# Reshaping a minibinder against FlbT

The surface that this binder covered on FlbT, a flagellar biosynthesis repressor from Hyphomicrobiales, was mostly helical, with smaller contributions from loops and strands. It mixed hydrophobic side chains with small alanines and serines and a scattering of charged groups. The 65-residue minibinder lay across it with two helices.

Target sequence: MIISLKPKSKFYLNGAVVQVDRKVNVQLLNDAVFLLDIHVMQEADARTPLRQLYFVLQAALMDPKSAPAVHGLLASMLPALNSSFENAEVLAGLQVVAKQIGSERYFDAMKTIRGLFPIEDDILRPKSTESAEPIVTVSAA

Starting binder: NKEEILENLVEKIVELYRYFDERFEESDDDGEDDERNFIFYRLLRVLERIFEWFEEEIKELERNQ

Structure prediction before any mutation:
């Protein structure tokens, strides 16, 4: 697998924080736990239930030494989140996440949760007025 | 039992908060670990938000009694 990195970008590799001083391509020759800087959630953005779950998973991934303690919290959050959401796609996604966490696949769980973010945003967004139609669709008439 | 689920969650949040708070006090070396310590400090703030969110759920359950 090849990772393209911009100058000063960071990524996490097997619990280490790596920063590059120039544009480089990095090839992973073996399996490794990594997280690109663009997928690192900032604390200020962890303000929704699914983003908070993502951030806790991120902490387990970034610090393997603390992962057992963090896993205990993750196992307690899943039932609470399942009771708080009614959306079928979120609940189905949380079932996948529960399996991934149970197998200690924290990176995979984070990826699954990112796919749920648009759905969470729709749930949490105030009802908008009728949205503008796609301009392309209207012009086809 | 929703109450038991939420109480167990709150207990785990407090336990993890103490775990990291003690680690920060023991890790006074500010060398190459600054980035990791900064990440853990941010986790403590997120734990407070998780606690507040589920605490509101508990309050809502109490109102329905």
């Amino acid at each position: 697998m090849i990772i393209s990195l911009k100058p000063k970008s960071k990524f996490y590799l097997n619990g280490a924080v790596v920063q590059v001083d120039r544009k480089v391509n990095v090839q992973l020759l073996n399996d490794a736990v990594f997280l690109l800087d663009i997928h690192v959630m900032q604390e200020a953005d962890a303000r929704t239930p699914l983003r908070q779950l993502y951030f806790v998973l991120q902490a387990a991934l970034m610090d393997p030494k603390s992962a057992p303690a963090v896993h205990g919290l993750l196992a307690s959050m899943l039932p609470a989140l399942n009771s708080s959401f009614e959306n079928a796609e979120v609940l189905a996604g949380l079932q996948v996440v529960a399996k991934q966490i149970g197998s200690e696949r924290y990176f995979d769980a984070m990826k699954t949760i990112r796919g749920l973010f648009p759905i969470e945003d729709d749930i949490l967004r105030p009802k908008s007025t009728e949205s503008a139609e796609p301009i392309v669709t209207v012009s086809a008439a | 039992n929703k109450e038991e689920i939420l109480e167990n969650l709150v207990e785990k949040i407090v336990e993890l908060y103490r775990y990291f708070d003690e680690r920060f006090e023991e890790s006074d070396d500010d060398g190459e670990d600054d980035e990791r310590n900064f990440i853990f400090y941010r986790l403590l703030r997120v734990l407070e938000r998780i606690f507040e969110w589920f605490e509101e759920e508990i309050k809502e359950l109490e109102r329905n009694q």

Every structure and outcome here came from computer prediction, with nothing measured in an assay. A script chose the swaps, and each candidate was built on and compared with the best design so far, called the template.

## 1. p.Lys12Leu

In the binder's first helix, Lys12 rested against the target's Gly72, Leu73 and Ser76. With leucine in its place, the modelled interaction got much weaker, and the starting design remained the template. The candidate could not be placed reliably on FlbT, leaving no new contacts to interpret. One possibility was that this position needed a polar tip, despite the target's leucine nearby.

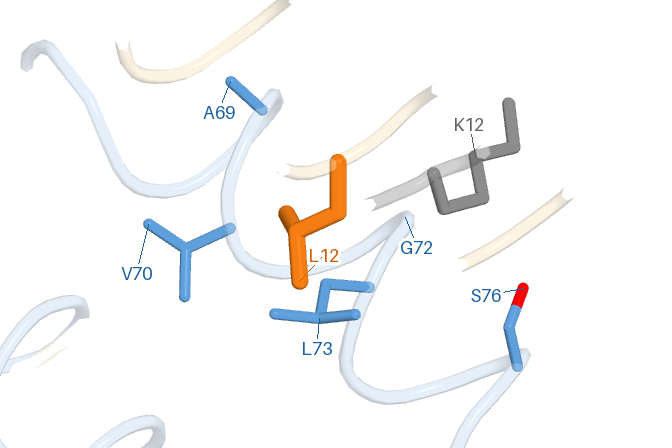
The p.Lys12Leu swap laid onto the template's pose, with the old side chain gray, the new one orange, and target Ala69, Val70, Gly72, Leu73 and Ser76 blue. Only one of the repeated predictions is pictured each time, with dashes for its possible hydrogen bonds; the description keeps to bonds found in a majority of the models.

## 2. p.Asn8Gln/p.Leu9Val/p.Lys12Asp/p.Arg42Thr

The binder's Asn8 hydrogen-bonded to target Ser76, Leu9 touched target Ser76 and Met77, and Lys12 lay on target Gly72, Leu73 and Ser76. On the second helix, Arg42 hydrogen-bonded to target Gln42 and leaned on target Glu43 and Phe55. The candidate was predicted to bind better and became the template.

Asp12 took over the hydrogen bond to target Ser76, while Gln8 and Val9 kept their predecessors' partners and Thr42 retained only target Glu43. Elsewhere, binder Ile13 reached target Leu73, and binder Arg36 formed a salt bridge with target Asp63. Aspartate's ability to accept a serine's hydrogen bond may have helped, though no swap was isolated.

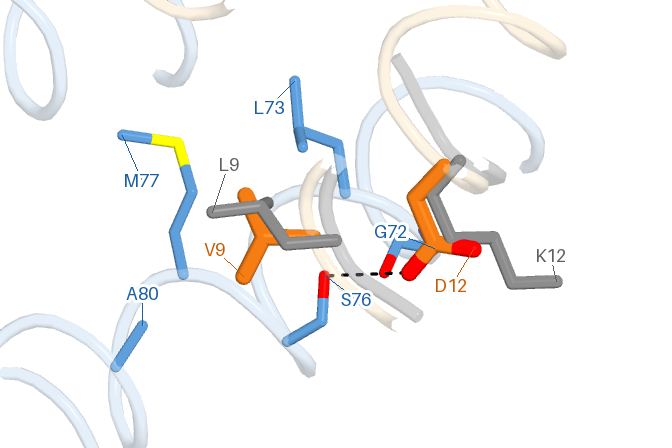
The p.Leu9Val/p.Lys12Asp swaps beside target Gly72, Leu73, Ser76, Met77 and Ala80.

## 3. p.Phe54Tyr

Late in the binder's second helix, Phe54 sat against target Ala80. Adding a hydroxyl brought a predicted gain, and the swap was carried forward.

Tyr54 still touched that alanine, and binder Phe20 gained target Val70. Meanwhile, binder Val46, Ile50 and Glu57 lost their respective contacts with target Gln52, Met77 and Ser84. The helices may have settled differently, but the contacts did not clearly explain the improvement.

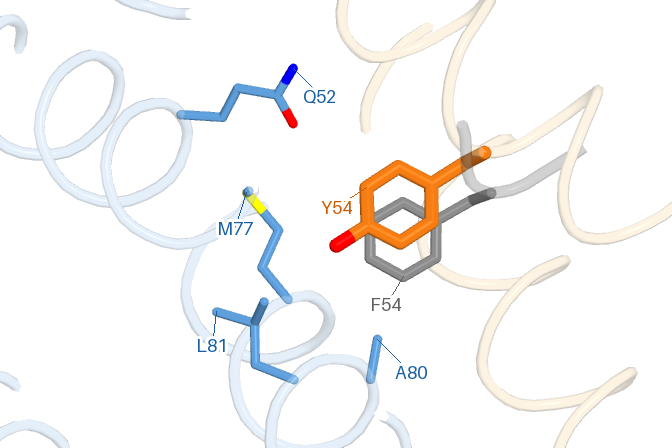
The p.Phe54Tyr swap with target Gln52, Met77, Ala80 and Leu81.

## 4. p.Val9Ala/p.Tyr19Gln/p.Arg23Tyr/p.Val46Pro

In the binder, Val9 touched target Ser76 and Met77, and Tyr19 covered target Ser66 and Ala69. Arg23 paired with target Asp63, hydrogen-bonded to target Ser66 and lay against target Lys65, while Val46 met target Glu43, Ala46 and Phe55. The predicted loss was large, and the template stayed.

No dependable binding arrangement emerged. Proline was a natural suspect because it interrupts a helix's backbone hydrogen bonds, but lost packing or the missing salt bridge could also have mattered.

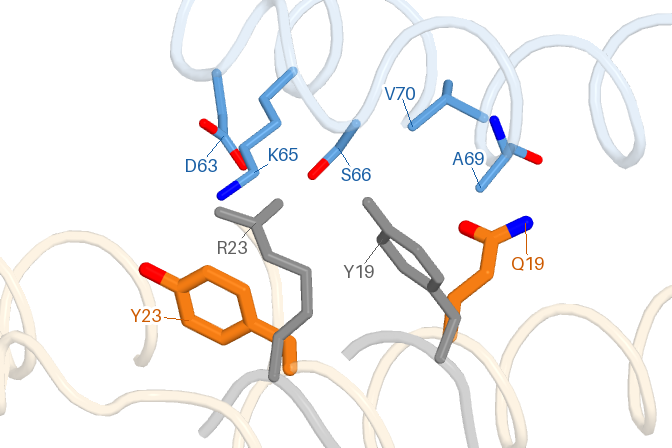
The p.Tyr19Gln/p.Arg23Tyr swaps laid onto the template's pose near target Asp63, Lys65, Ser66, Ala69 and Val70.

## 5. p.Glu32Ser

Glu32, in the loop between the binder's helices, had no lasting contact with FlbT. Serine left predicted binding essentially unchanged and was not kept. It also stayed clear of the target, although binder Lys2 gained contact with target Ser83. This loop charge appeared dispensable.

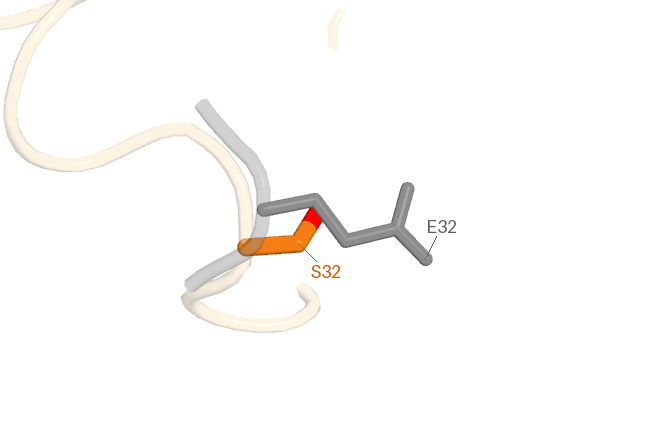
The p.Glu32Ser swap, with no target residue close enough to draw.

## 6. p.Arg23Tyr/p.Glu60Leu

Binder Arg23 made a salt bridge to target Asp63 and a hydrogen bond to target Ser66, whereas binder Glu60 had no regular partner on FlbT. The swaps were predicted to diminish binding and were dropped.

Tyr23 only grazed target Asp63, Lys65 and Ser66. Binder Phe20 also lost target Val70, and binder Arg45 lost its salt bridge to target Glu43. Poorer charge pairing was a likely cause, though an effect of Leu60 could not be excluded.

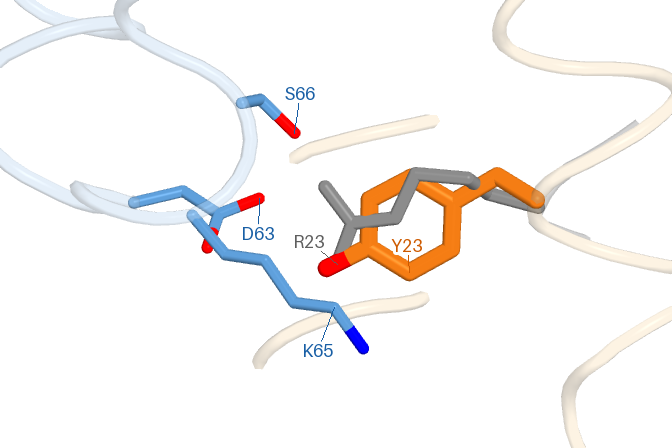
The p.Arg23Tyr swap beside target Asp63, Lys65 and Ser66.

## 7. p.Ile5Lys/p.Gln8Tyr/p.Val9Ala/p.Arg49Tyr

The binder's Ile5 lay on target Pro79 and Ala80, Gln8 on target Ser76, and Val9 on target Ser76 and Met77. Its Arg49 hydrogen-bonded to the backbone of target Glu43 and Ala46, alongside target Arg47. This candidate was predicted to bind far worse and was discarded.

Its position on FlbT was uncertain. Reducing hydrophobic packing on one helix while removing arginine's hydrogen bonds from the other may have loosened both at once.

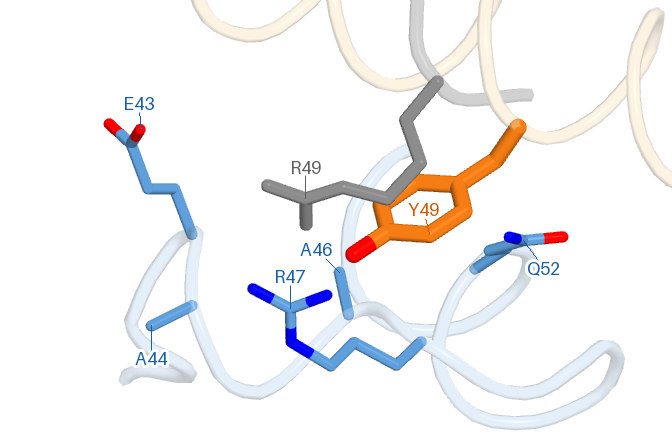
The p.Arg49Tyr swap laid onto the template's pose near target Glu43, Ala44, Ala46, Arg47 and Gln52.

## 8. p.Lys2Asn/p.Leu16Tyr/p.Leu43Phe/p.Arg45Ala

Binder Lys2 brushed target Ser83, and Leu16 nestled among target Ala69, Val70 and Leu73. On the binder's second helix, Leu43 touched target Phe55 and Ala59, while Arg45 paired with target Glu43. The modelled interaction got far weaker, so none of the swaps was retained.

The prediction offered no trustworthy complex. Aromatic rings may have crowded spaces that suited leucine, and alanine could not supply arginine's salt bridge.

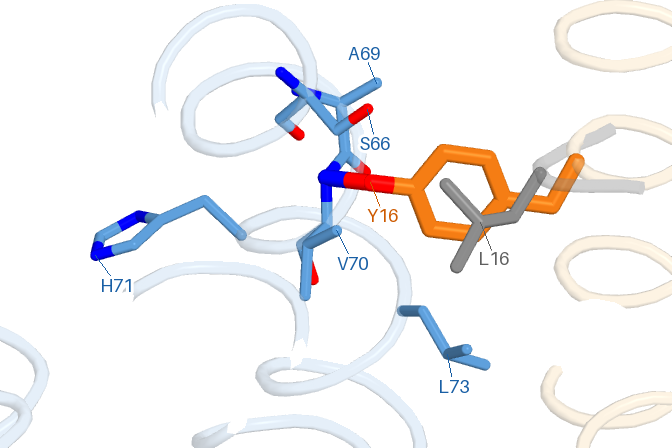
The p.Leu16Tyr swap with target Ser66, Ala69, Val70, His71 and Leu73.

## 9. p.Lys2Leu/p.Val9Gln/p.Tyr19Val/p.Ile50Leu

In the template, Lys2 skimmed target Ser83, Val9 met target Ser76 and Met77, Tyr19 covered target Ser66 and Ala69, and Ile50 touched target Gln52. A steep predicted loss followed, leaving the template in place.

Without a reliable placement, the cause remained open. Glutamine put a polar amide where valine had met methionine, and the swaps at binder positions 19 and 50 may have spoiled the fit.

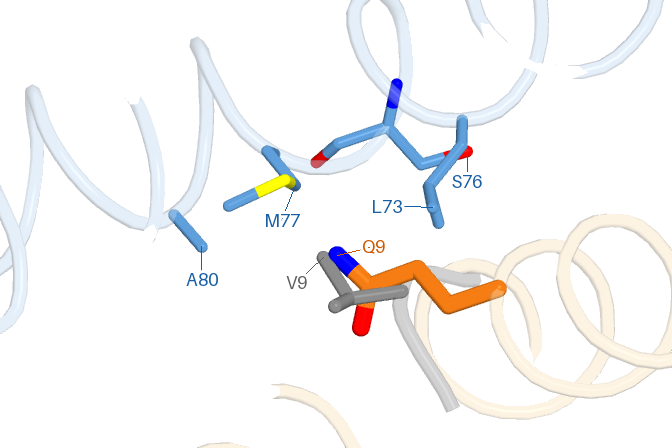
The p.Val9Gln swap near target Leu73, Ser76, Met77 and Ala80.

## 10. p.Leu16Val

Midway along the binder's first helix, Leu16 contacted target Ala69, Val70 and Leu73. The valine candidate was predicted to bind worse, so leucine stayed.

Val16 no longer reached target Val70, and neither did binder Phe20. Binder Arg23 lost its hydrogen bond to target Ser66, although binder Ile50 gained target Met77. Valine was probably too short to cover this hydrophobic patch.

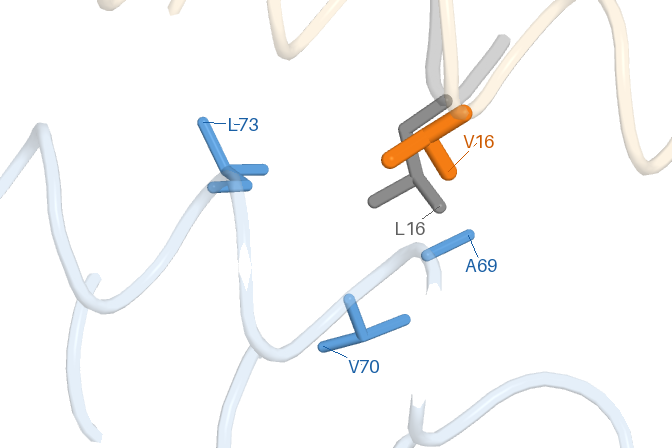
The p.Leu16Val swap beside target Ala69, Val70 and Leu73.

## 11. p.Ile50Val

Ile50, on the binder's second helix, rested on target Gln52. Trimming it by one carbon was predicted to diminish binding sharply, and the swap was rejected.

Val50 kept that contact, and binder Trp53 joined it there. However, binder Phe20 lost target Val70, binder Leu43 lost target Phe55, and binder Arg49 lost its hydrogen bond to target Ala46. Isoleucine may have helped seat the whole binder, since the local contact alone did not explain so large an effect.

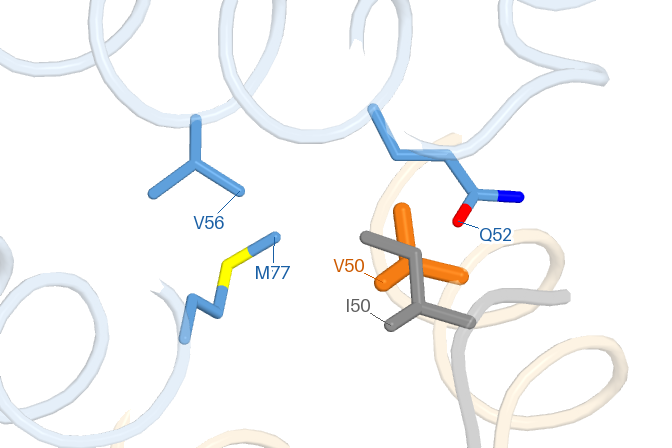
The p.Ile50Val swap with target Gln52, Val56 and Met77.

## 12. p.Phe40Tyr/p.Leu43Ile

On the binder's second helix, Phe40 scarcely reached target Asp63, while Leu43 lay against target Phe55 and Ala59. The modelled interaction got much stronger, making this candidate the template.

Tyr40 pressed against target Asp63 and hydrogen-bonded to it, while Ile43 retained only target Ala59. Binder Trp53 gained target Gln52, but binder Tyr54 left target Ala80 and binder Arg23 lost its bond to target Ser66. A hydroxyl donating to a carboxylate offered a plausible explanation, although neither swap was tested alone.

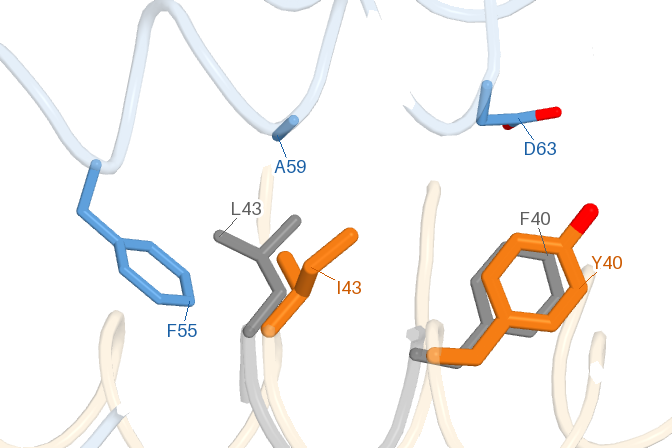
The p.Phe40Tyr/p.Leu43Ile swaps beside target Phe55, Ala59 and Asp63.

## 13. p.Lys2Leu

Near the binder's amino terminus, Lys2 made glancing contact with target Ser83 and Ser84. Predicted binding held steady with leucine, which was not adopted. Leu2 merely brushed target Ser83, and binder Phe20 picked up target Asp63. The position seemed too peripheral to matter much.

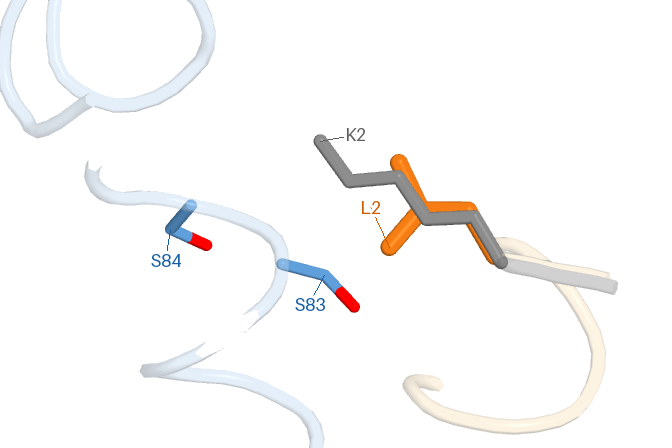
The p.Lys2Leu swap near target Ser83 and Ser84.

## 14. p.Gln8Asn/p.Val9Ile/p.Arg45Gln/p.Arg49Glu

Binder Gln8 and Val9 both touched target Ser76. Binder Arg45 and Arg49 formed salt bridges with target Glu43, with Arg49 also bonding to its backbone and lying against target Arg47. The result was a predicted loss, and the template stood.

Ile9 added target Met77, but Asn8 hardly reached target Ser76. Gln45 touched target Glu43 without a salt bridge, and Glu49 had no stable contact, even though target Arg47 offered an opposite charge. Losing the arginines plausibly outweighed the added packing, though the swaps' effects could not be separated.

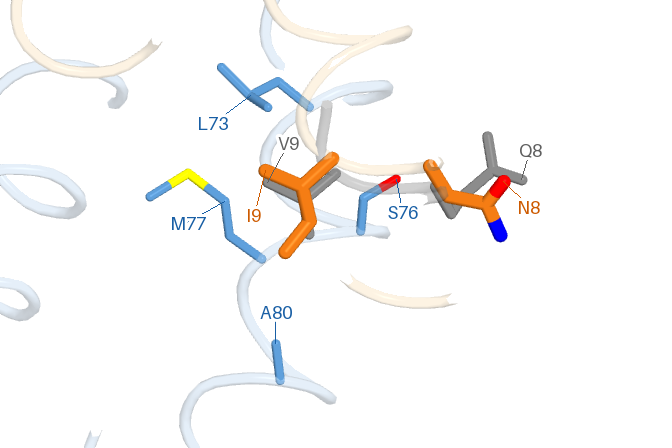
The p.Gln8Asn/p.Val9Ile swaps with target Leu73, Ser76, Met77 and Ala80.

## 15. p.Glu25Lys

Glu25, in the binder's first helix, made no persistent contact with FlbT. Reversing its charge made little difference to the modelled interaction, so glutamate remained. Lys25 found no partner either, which probably explained the tolerance, although binder Val46 and Arg49 stopped packing against target Ala46 and Arg47, respectively.

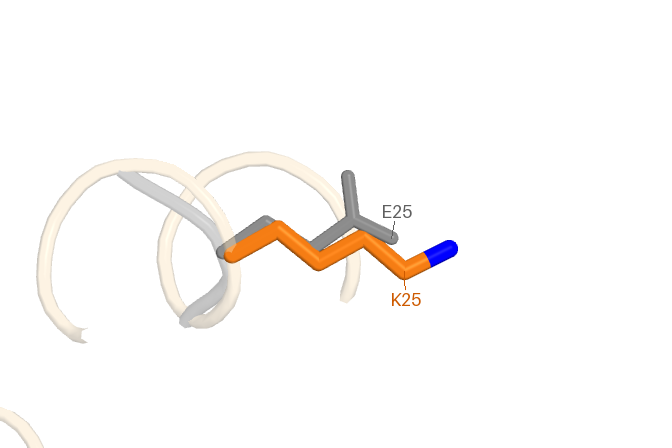
The p.Glu25Lys swap, with no target residue near enough to be shown.

## 16. p.Val9Phe

Binder Val9 touched only target Ser76 in this template. The phenylalanine candidate was predicted to bind about equally well and was not carried forward.

The ring spread across target Leu73, Ser76, Met77 and Ala80, and further contacts appeared, including binder Leu6 with target Ala80. Yet binder Gln8 lost target Ser76, and binder Trp53 lost target Gln52. These changes may have cancelled out: there was room for bulk, but no predicted reward for it.

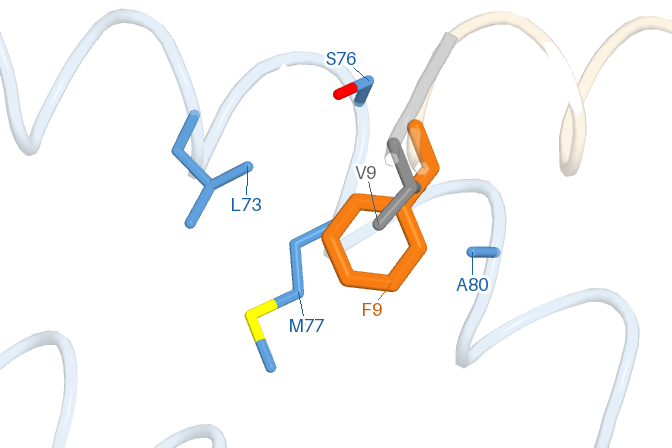
The p.Val9Phe swap beside target Leu73, Ser76, Met77 and Ala80.

## 17. p.Ile39Thr

Early in the binder's second helix, Ile39 leaned on target Met62. Threonine brought neither a clear predicted gain nor a loss, and the template was unchanged.

Thr39 kept that contact and hydrogen-bonded to target Tyr12. Binder Tyr19 gained hydrogen bonds to target Asp63 and Ser66, while binder Phe20 traded target Val70 for Ala59. The new bonds may only have repaid the cost of taking polar groups out of water.

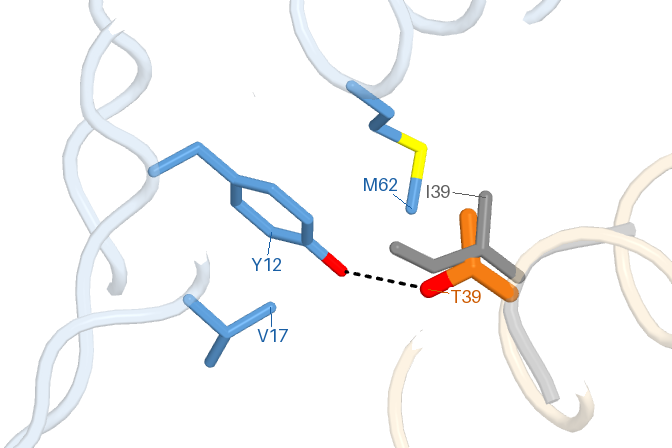
The p.Ile39Thr swap with target Tyr12, Val17 and Met62.

## The resulting design

Candidate 12 was the best overall and was predicted to bind far better than the start, with a confidently modelled interface. It carried p.Asn8Gln/p.Leu9Val/p.Lys12Asp/p.Phe40Tyr/p.Arg42Thr/p.Leu43Ile/p.Phe54Tyr.

Final binder: NKEEILEQVVEDIVELYRYFDERFEESDDDGEDDERNFIYYTILRVLERIFEWYEEEIKELERNQ

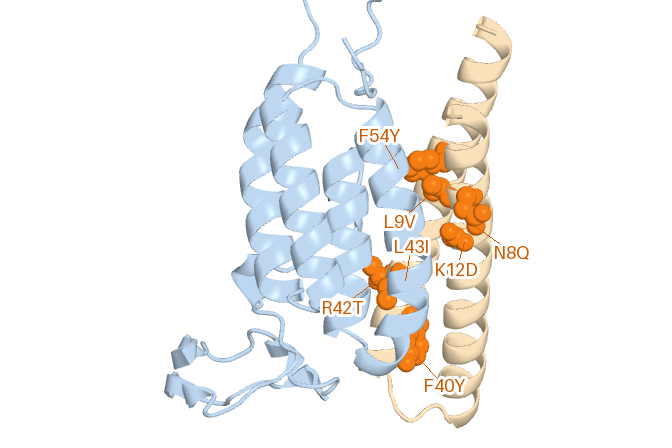
The whole final complex, with FlbT pale blue, the binder pale orange and side chains that differ from the start as orange spheres.

## What FlbT wanted from a binder

Along the binder's first helix, the predictions favored leucine at position 16, long enough to span target Ala69, Val70 and Leu73. They also favored a polar residue at 12, where aspartate hydrogen-bonded to target Ser76. Binder position 9 accommodated hydrophobic groups as different as valine and phenylalanine.

The favored design also gave the target's acidic residues partners. Binder Arg23, Arg36 and Tyr40 gathered around target Asp63, and binder Arg45 and Arg49 met target Glu43, although the evidence came from combined swaps, with Tyr40 arriving alongside Ile43. Single swaps supported isoleucine over valine at binder position 50 and tyrosine over phenylalanine at 54.

The predictions argued most directly against leucine at binder position 12 and against shortening 16 or 50. More tentatively, they disfavored removing the arginines at 23, 45 and 49 or putting proline in the second helix. The single swaps at 2, 25, 32 and 39 changed little, and extra contacts alone did not guarantee stronger predicted binding.